A surface of leucines, methionines and small residues offers a binder little charge to recognize, so the fit must come largely from nonpolar shape and from the polar groups scattered among them. This was the problem posed by a site on an IclR family transcriptional regulator from Nonomuraea, addressed here with a 77-residue minibinder. All structures and outcomes below were computational predictions, and none was measured at the bench.

Target sequence: MVVILETVAARPEGVTLSALARMVGIPKSTVHTLTQGLLATDYLYERAGLLFLGPGIELLTMPLGDHPLERLAHDELERLAADTGETAQLAVRSGDNLVVIDQVESAQEIRYAVPLRSRRPLLTTSMGKLFLADLGADELTSFLKERGELATPSGKTILAERDTIRESGVAFNLEESVAGVCAAGAAVRGASGKVVAALVVAGPAARIRPQAEAIAARLRKTAERLSDRLARG

Starting binder: DFSFFSKSDRLFDRFYERNERLFRVFFKKEGISKEKQEEFFKEIRPILFKAYKSGGVIFFADLLDLMFENFLKFIKR

A model of the two together, with the target as the first chain:
Amino acid sequence: MVVILETVAARPEGVTLSALARMVGIPKSTVHTLTQGLLATDYLYERAGLLFLGPGIELLTMPLGDHPLERLAHDELERLAADTGETAQLAVRSGDNLVVIDQVESAQEIRYAVPLRSRRPLLTTSMGKLFLADLGADELTSFLKERGELATPSGKTILAERDTIRESGVAFNLEESVAGVCAAGAAVRGASGKVVAALVVAGPAARIRPQAEAIAARLRKTAERLSDRLARG
Amino acid sequence: DFSFFSKSDRLFDRFYERNERLFRVFFKKEGISKEKQEEFFKEIRPILFKAYKSGGVIFFADLLDLMFENFLKFIKR
Repeated sequence: MVVILETVAARPEGVTLSALARMVGIPKSTVHTLTQGLLATDYLYERAGLLFLGPGIELLTMPLGDHPLERLAHDELERLAADTGETAQLAVRSGDNLVVIDQVESAQEIRYAVPLRSRRPLLTTSMGKLFLADLGADELTSFLKERGELATPSGKTILAERDTIRESGVAFNLEESVAGVCAAGAAVRGASGKVVAALVVAGPAARIRPQAEAIAARLRKTAERLSDRLARG
Repeated sequence: DFSFFSKSDRLFDRFYERNERLFRVFFKKEGISKEKQEEFFKEIRPILFKAYKSGGVIFFADLLDLMFENFLKFIKR
């Protein structure tokens, strides 16, 4: 559903129904049915045979306000950054991506940072590994299959690492996404026991690698504190 | 008031009302009876509200995808 809206958003000049169907890889008759609903609800509008984003899209792009975990976690991010000398991040899942919702940057001039609310891939980040490992084994297989990732290096890596990540509560990205950047992450769990957020420490590989295990241990303890606070209400 | 979830239900209600209209168009195209449509809407609203309150949803677009996934499962039943 959202892929149709994103495809239309990428074409500010408008897109025909036929072009939209081709771009999303869905049969034209199915796209026609979906777009009729989207037109009727103001998610799209049509002019001269072209589809455009309508005014109803504003609600879909609204964040749900400040994420409640931001308030709980900010002081912990400050401590992580101070103690490690590296950037500390809080991320949550949005569809097939992660979103960094809070960040405390390293005091060092050379440091890793991202724009807040930027989207990051699930499959190649330490953050994404935490969420994917929390899926049931059959669910993870289905997730990867549906996206054509079951046999890719990223898909094979998460399948191989799943049980270790679940047992330890930590995951690493050692230059897997960006050359020269390493990260460690730990899972924050909600009352149900499911992963609801990731705590991450990221920075230059030369600084992260020598302390990766110490960073992971600190992240695990911090994630446990936040998870306990979430469980208490 | 230490709550993990947002207290604003007005935005959820606006989201739900718009998307109820959207999915009624989808049900009409599938030829699904109004009785079965009401069954879906009765089932899906608490699922969406729980996701909205859990803090695992960043944007309303994520709720829309959740609703659509459940719709596809429902019409196969």

The binder's first helix lay along target residues T33 to Y43. Its third helix met the target's N-terminus and L60, while the preceding loop followed target M62 to L64. Each variant was compared with the working design, the best obtained up to that point. Residues below belong to the binder unless assigned to the target.

For L11M/F15V/L22F, the predicted effect was negative. These first-helix positions had packed against target M62, L60 and the G37/L38/Y43 patch, respectively. The variant could not be placed reliably, perhaps because shrinking one nonpolar side chain while enlarging another spoiled the fit.

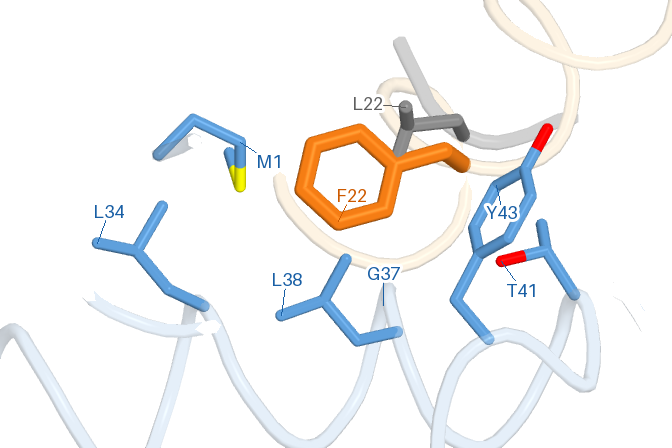
L22F near target G37, L38 and Y43, with the old side chain in gray, the new one in orange and target residues in blue. Each close-up shows one of several predicted models, with close polar atoms joined by dashes; the text follows the consensus of the predictions, so the two can differ.

R18L/L22F/L64N also had a negative predicted effect, and its binding mode was uncertain. Leucine could not reproduce the hydrogen bond from R18 to the target T41 backbone, and asparagine put a polar group where L64 had covered target M1 and L60. Either change, or the bulkier residue 22, could have been responsible.

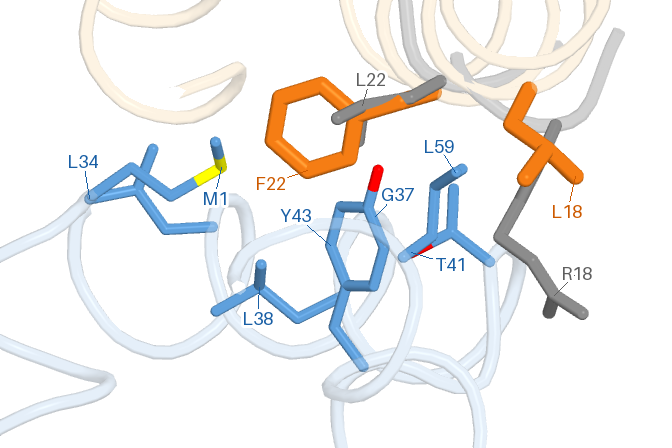
L22F and R18L beside target L38, T41 and Y43.

With R14G/G55W/I58E, the prediction was negative and no dependable complex emerged. R14 had only grazed the target, but in the loop, G55 and I58 had made backbone hydrogen bonds to target H67 and L64. Moving glycine into a helix and out of a loop may have disturbed the binder's shape.

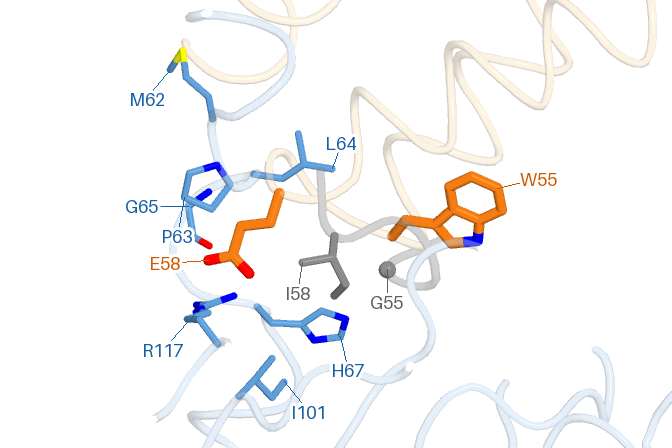
I58E and G55W, overlaid on the earlier pose, near target L64, G65 and H67.

Y52M had a positive predicted effect and became the working design. Both side chains packed from the second helix against target L64, but L11 now reached target L59, and I58 reached target H67. The flexible methionine may have let the surrounding interface settle more closely.

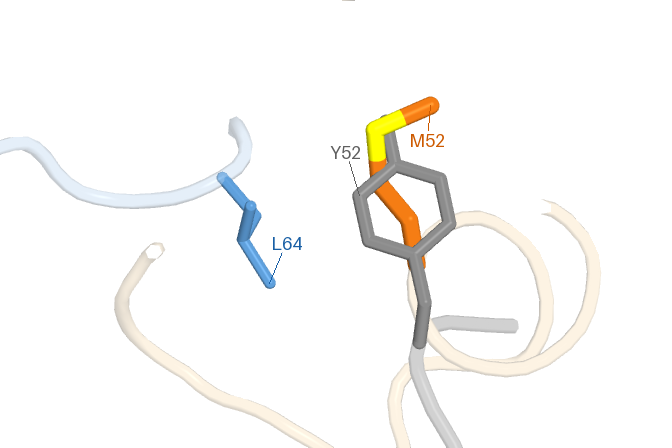
Y52M beside target L64.

The predicted effect of V57Y/I58K/F59Y was positive, and these loop mutations were kept. K58 preserved the backbone bond to target L64 while adding a salt bridge to target E70 and hydrogen bonds to target H67 and S94. Y59 extended its packing to target M62, whereas Y57 made only glancing contact. Lysine plausibly suited this more polar edge, although its contribution was not isolated.

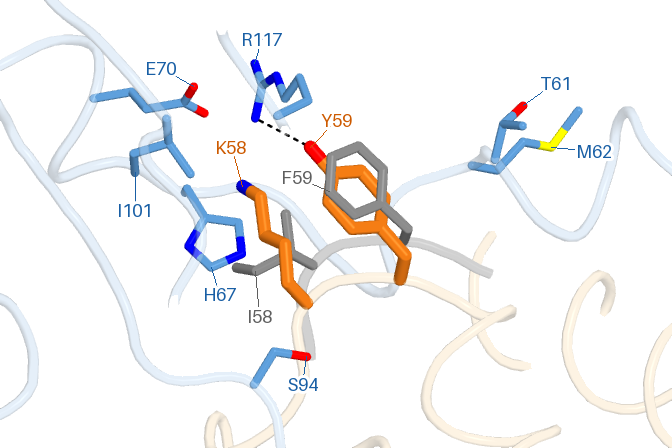
F59Y and I58K among target M62, H67, E70 and S94.

K29F/F68Y gave a positive prediction and was carried forward. At position 29 in the first helix, phenylalanine added target Q36 to the existing contact with target T33, which F26 now also met. Y68, in the third helix, stayed against target M1 and L34. Broader aromatic packing may explain the gain, but the mutations were not separated.

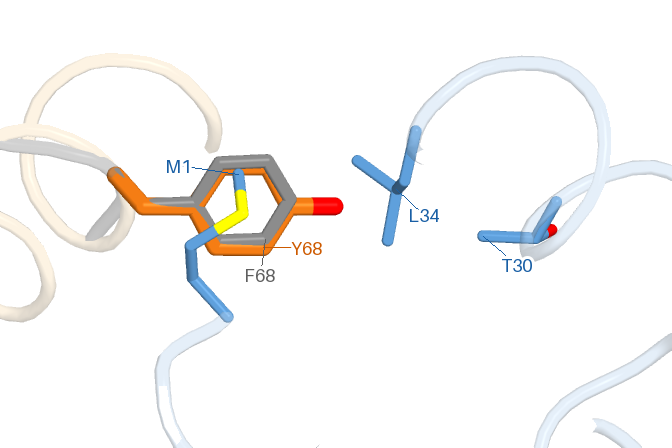
F68Y near target M1, T30 and L34, with the old binder overlaid on the new pose.

For F4Q/R18N/V25D, the predicted effect was strongly negative. The pose moved, and Q4 reached target L230. The shorter N18 lost the bond to target T41 and the packing on target Y43, while D25 scarcely met target G37, where valine had rested. A carboxylate was probably ill suited to that close nonpolar contact.

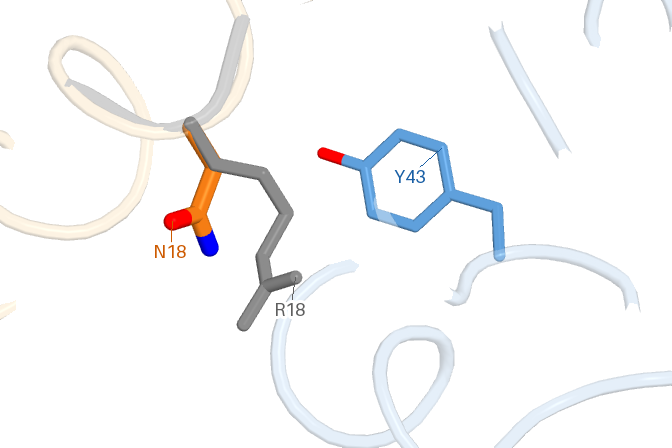
R18N beside target Y43, with the old binder superimposed.

F2E/M52F/Y59R produced a large negative effect in the prediction. Residue 2 still had no stable contact and F52 still met target L64, but R59 lacked the tyrosine's packing on target P63. The binder shifted, gaining contacts elsewhere while F15 left target L59. Losing a ring against proline may have contributed.

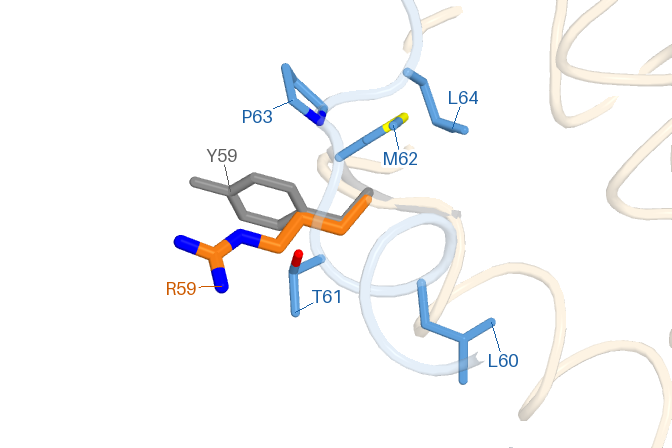
Y59R along target T61, M62 and P63, with the old binder superimposed.

The prediction for V25F/M52F was negative. F25 spread from target G37 onto Q36 and A40, and F52 remained on target L64, but F29 lost target Q36 and F15 lost target L59. The ring at 25 may have displaced its neighbor, although the return of an aromatic residue at 52 was another possible cause.

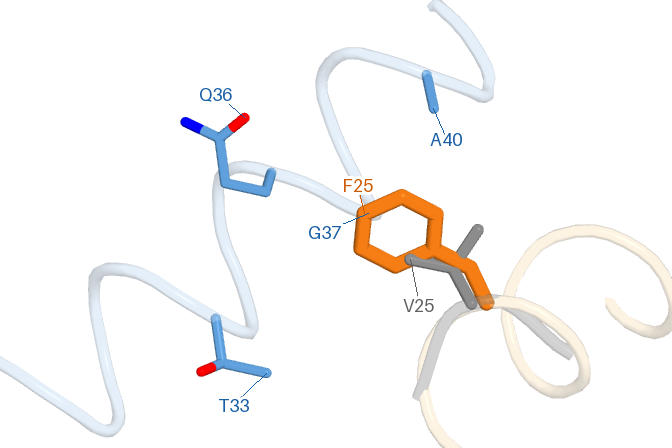
V25F near target Q36, G37 and A40, with the old binder superimposed.

L22K/A61F/L64A had a strongly negative predicted effect, leaving the binder without a reliable placement. It brought charge to the target G37/L38/Y43 patch, added bulk where A61 fitted against target V2 and L60, and trimmed the side chain covering target M1 and L60. Each could plausibly have disrupted the nonpolar center.

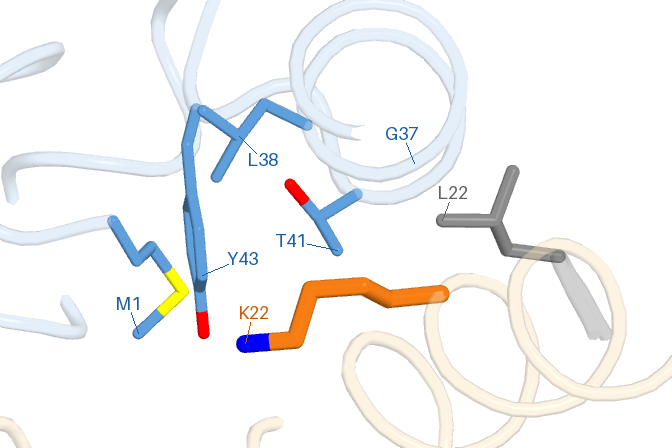
L22K facing target G37, L38 and Y43.

L11N was predicted to be neutral and was not retained. Asparagine kept contact with target L59 but lost target M62, while binder L64 gained target V2. Position 11 apparently did not require a hydrophobic side chain.

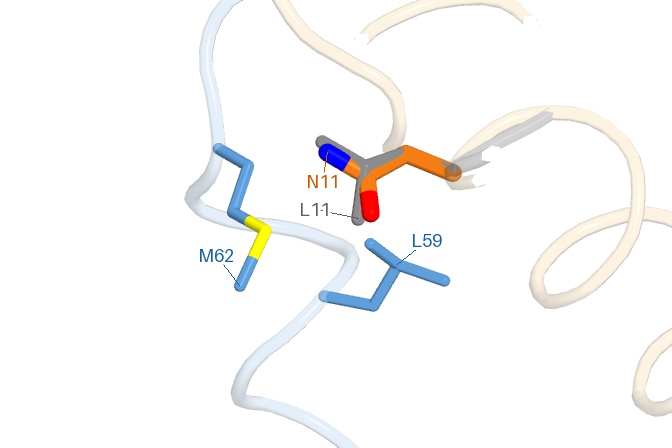
L11N near target L59 and M62, with the old binder superimposed.

F4Y likewise left the prediction essentially unchanged. Near the binder's N-terminus, F4 had lacked a stable partner, whereas tyrosine packed on target H67 and hydrogen-bonded to its backbone. The pose shifted and Y59 lost target M62, possibly offsetting that gain, and the working design stood.

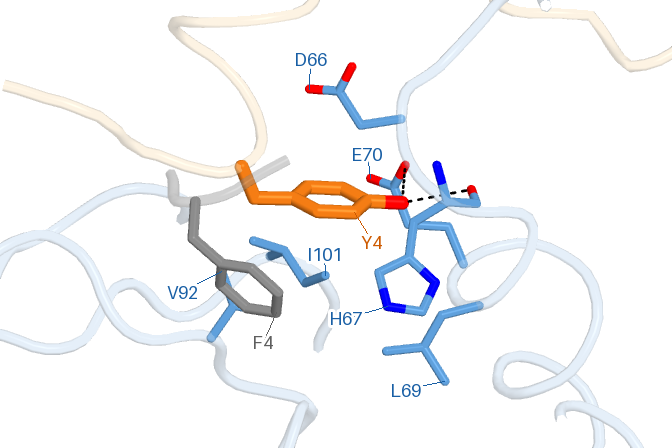
F4Y near target H67, L69 and E70, with the old binder superimposed.

For F4E/Y68V, the predicted effect was large and negative. Residue 4 remained free of lasting contacts, while V68 kept target M1 but no longer reached target L34. In the altered pose, A61 and D65 both lost their contacts with target V2, suggesting that the third helix had loosened.

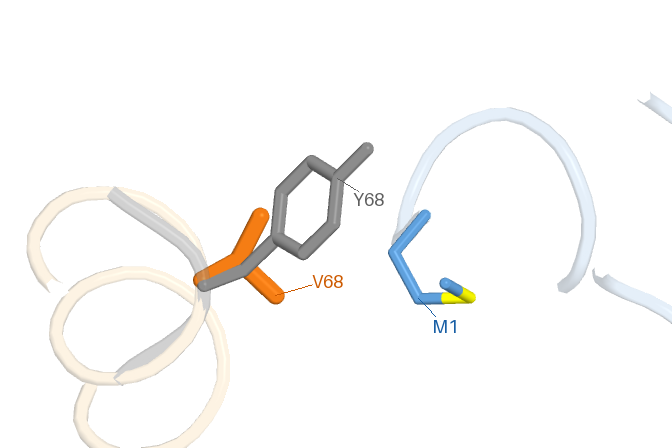
Y68V beside target M1, with the old binder superimposed.

D1Q/F4M/S8A was neutral in the prediction and was set aside. Positions 1 and 4 had no persistent contacts before or after, and residue 8 still only brushed target L64. Although K58 gained packing on target S94, the mutated positions appeared peripheral.

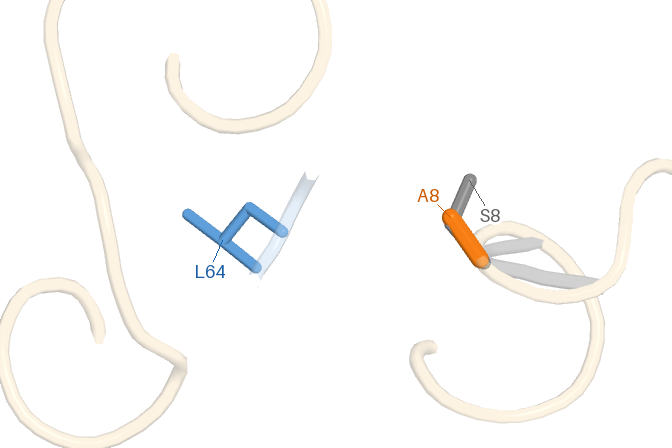
S8A near target L64, with the old binder superimposed.

A strongly negative predicted effect followed L11A/R14Q/R18E. Q14 now packed on target L59, but A11 largely withdrew from it and lost target M62. E18 gave up the bond to target T41 and most contact with target Y43. Glutamate cannot normally donate a hydrogen bond to a backbone carbonyl, making position 18 a likely contributor.

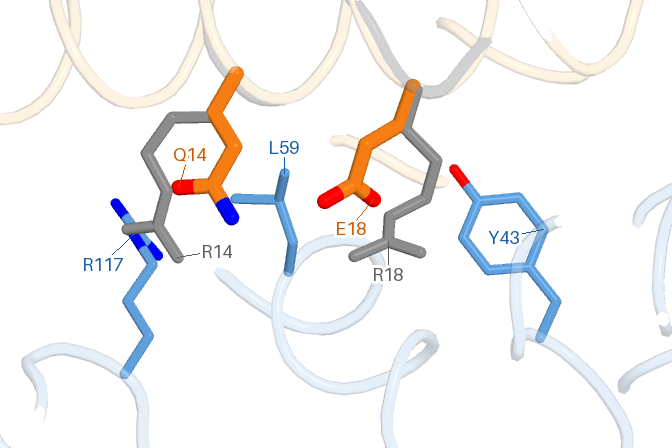
R18E and R14Q near target Y43, L59 and R117, with the old binder superimposed.

Y57F/Y59H made no appreciable predicted difference and was not adopted. Residue 57 stayed marginal, and H59 lost target T61 but held target M62 and P63. The pose shifted, bringing F5 onto target L69, A73 and L90. A smaller ring thus seemed tolerable at 59.

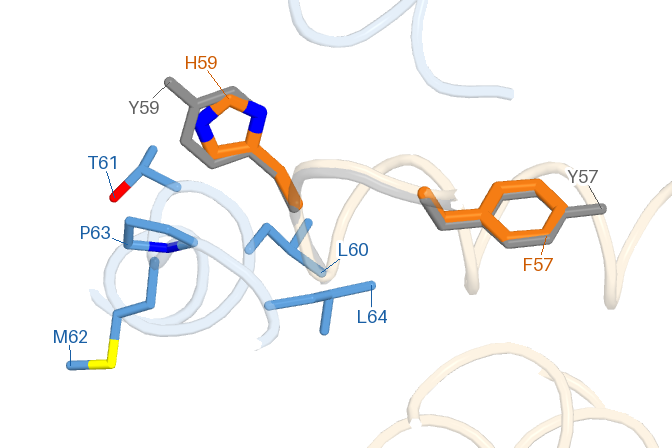
Y59H and Y57F along target T61 to L64, with the old binder superimposed.

With N19D/F26R, the predicted effect was strongly negative and no well-defined pose was obtained. N19 had hydrogen-bonded to target Y43, and F26 had covered target M1, T33 and L34. Placing charges at these largely uncharged surfaces probably carried a heavy cost for displacing water.

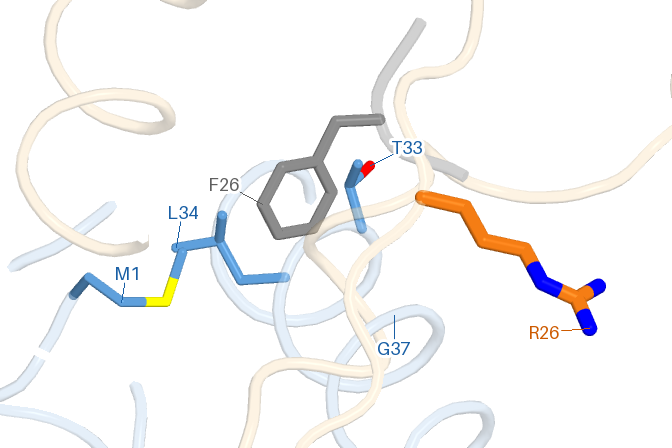
F26R, overlaid on the earlier pose, near target M1, T33 and L34.

Y68L had a large negative predicted effect. Like valine, leucine retained target M1 but lost target L34, and A61 again left target V2. As a single mutation, it indicated that hydrophobicity was insufficient here and that the reach of an aromatic ring was probably needed.

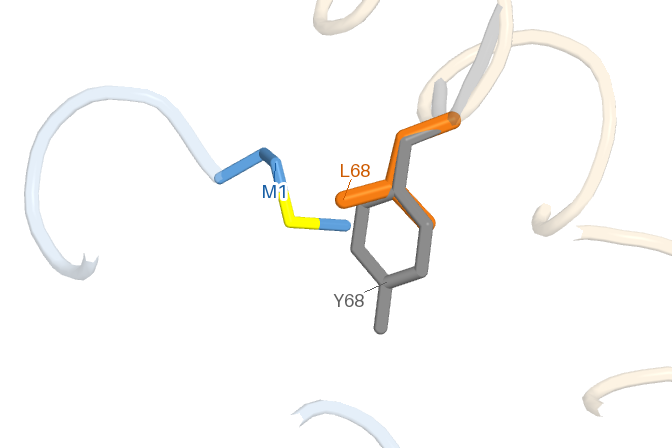
Y68L beside target M1, with the old binder superimposed.

The best design overall carried K29F/Y52M/V57Y/I58K/F59Y/F68Y. Its interface was modelled with confidence, and it was predicted to be far better than the start.

Final binder: DFSFFSKSDRLFDRFYERNERLFRVFFKFEGISKEKQEEFFKEIRPILFKAMKSGGYKYFADLLDLMYENFLKFIKR

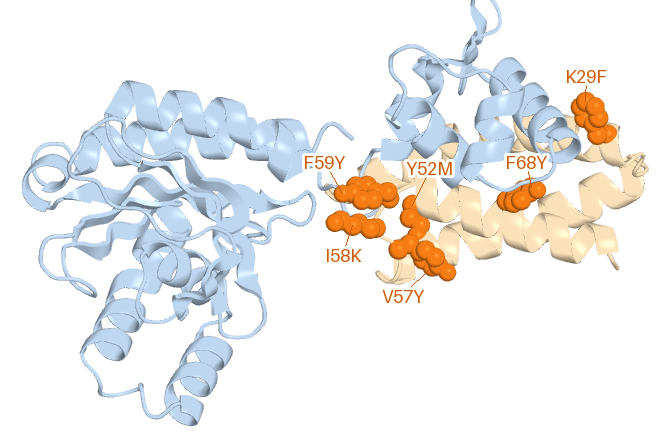
The final complex, with the target in pale blue, the binder in pale orange and side chains changed from the start as orange spheres.

The predictions favored aromatic residues at 26, 29 and especially 68, covering target M1, T33, L34 and Q36. They favored compact nonpolar residues at 22 and 25 over target G37, with R18 and N19 hydrogen-bonding to target T41 and Y43. F15, F60, A61 and L64 surrounded target L60, while D65 bonded to the target's N-terminal backbone. Methionine was preferred to tyrosine at 52, and a ring at 59 suited target M62 and P63. K58 belonged to a favorable set, but only its backbone bond to target L64 persisted in the final model.

Position 11 and the binder's N-terminus tolerated some variation, and extra peripheral contacts brought no clear gain. The predictions argued against an aliphatic residue at 68 and, less directly because those mutations came in groups, against replacing R18, enlarging residues 22, 25 or 61, or introducing charge into the nonpolar center.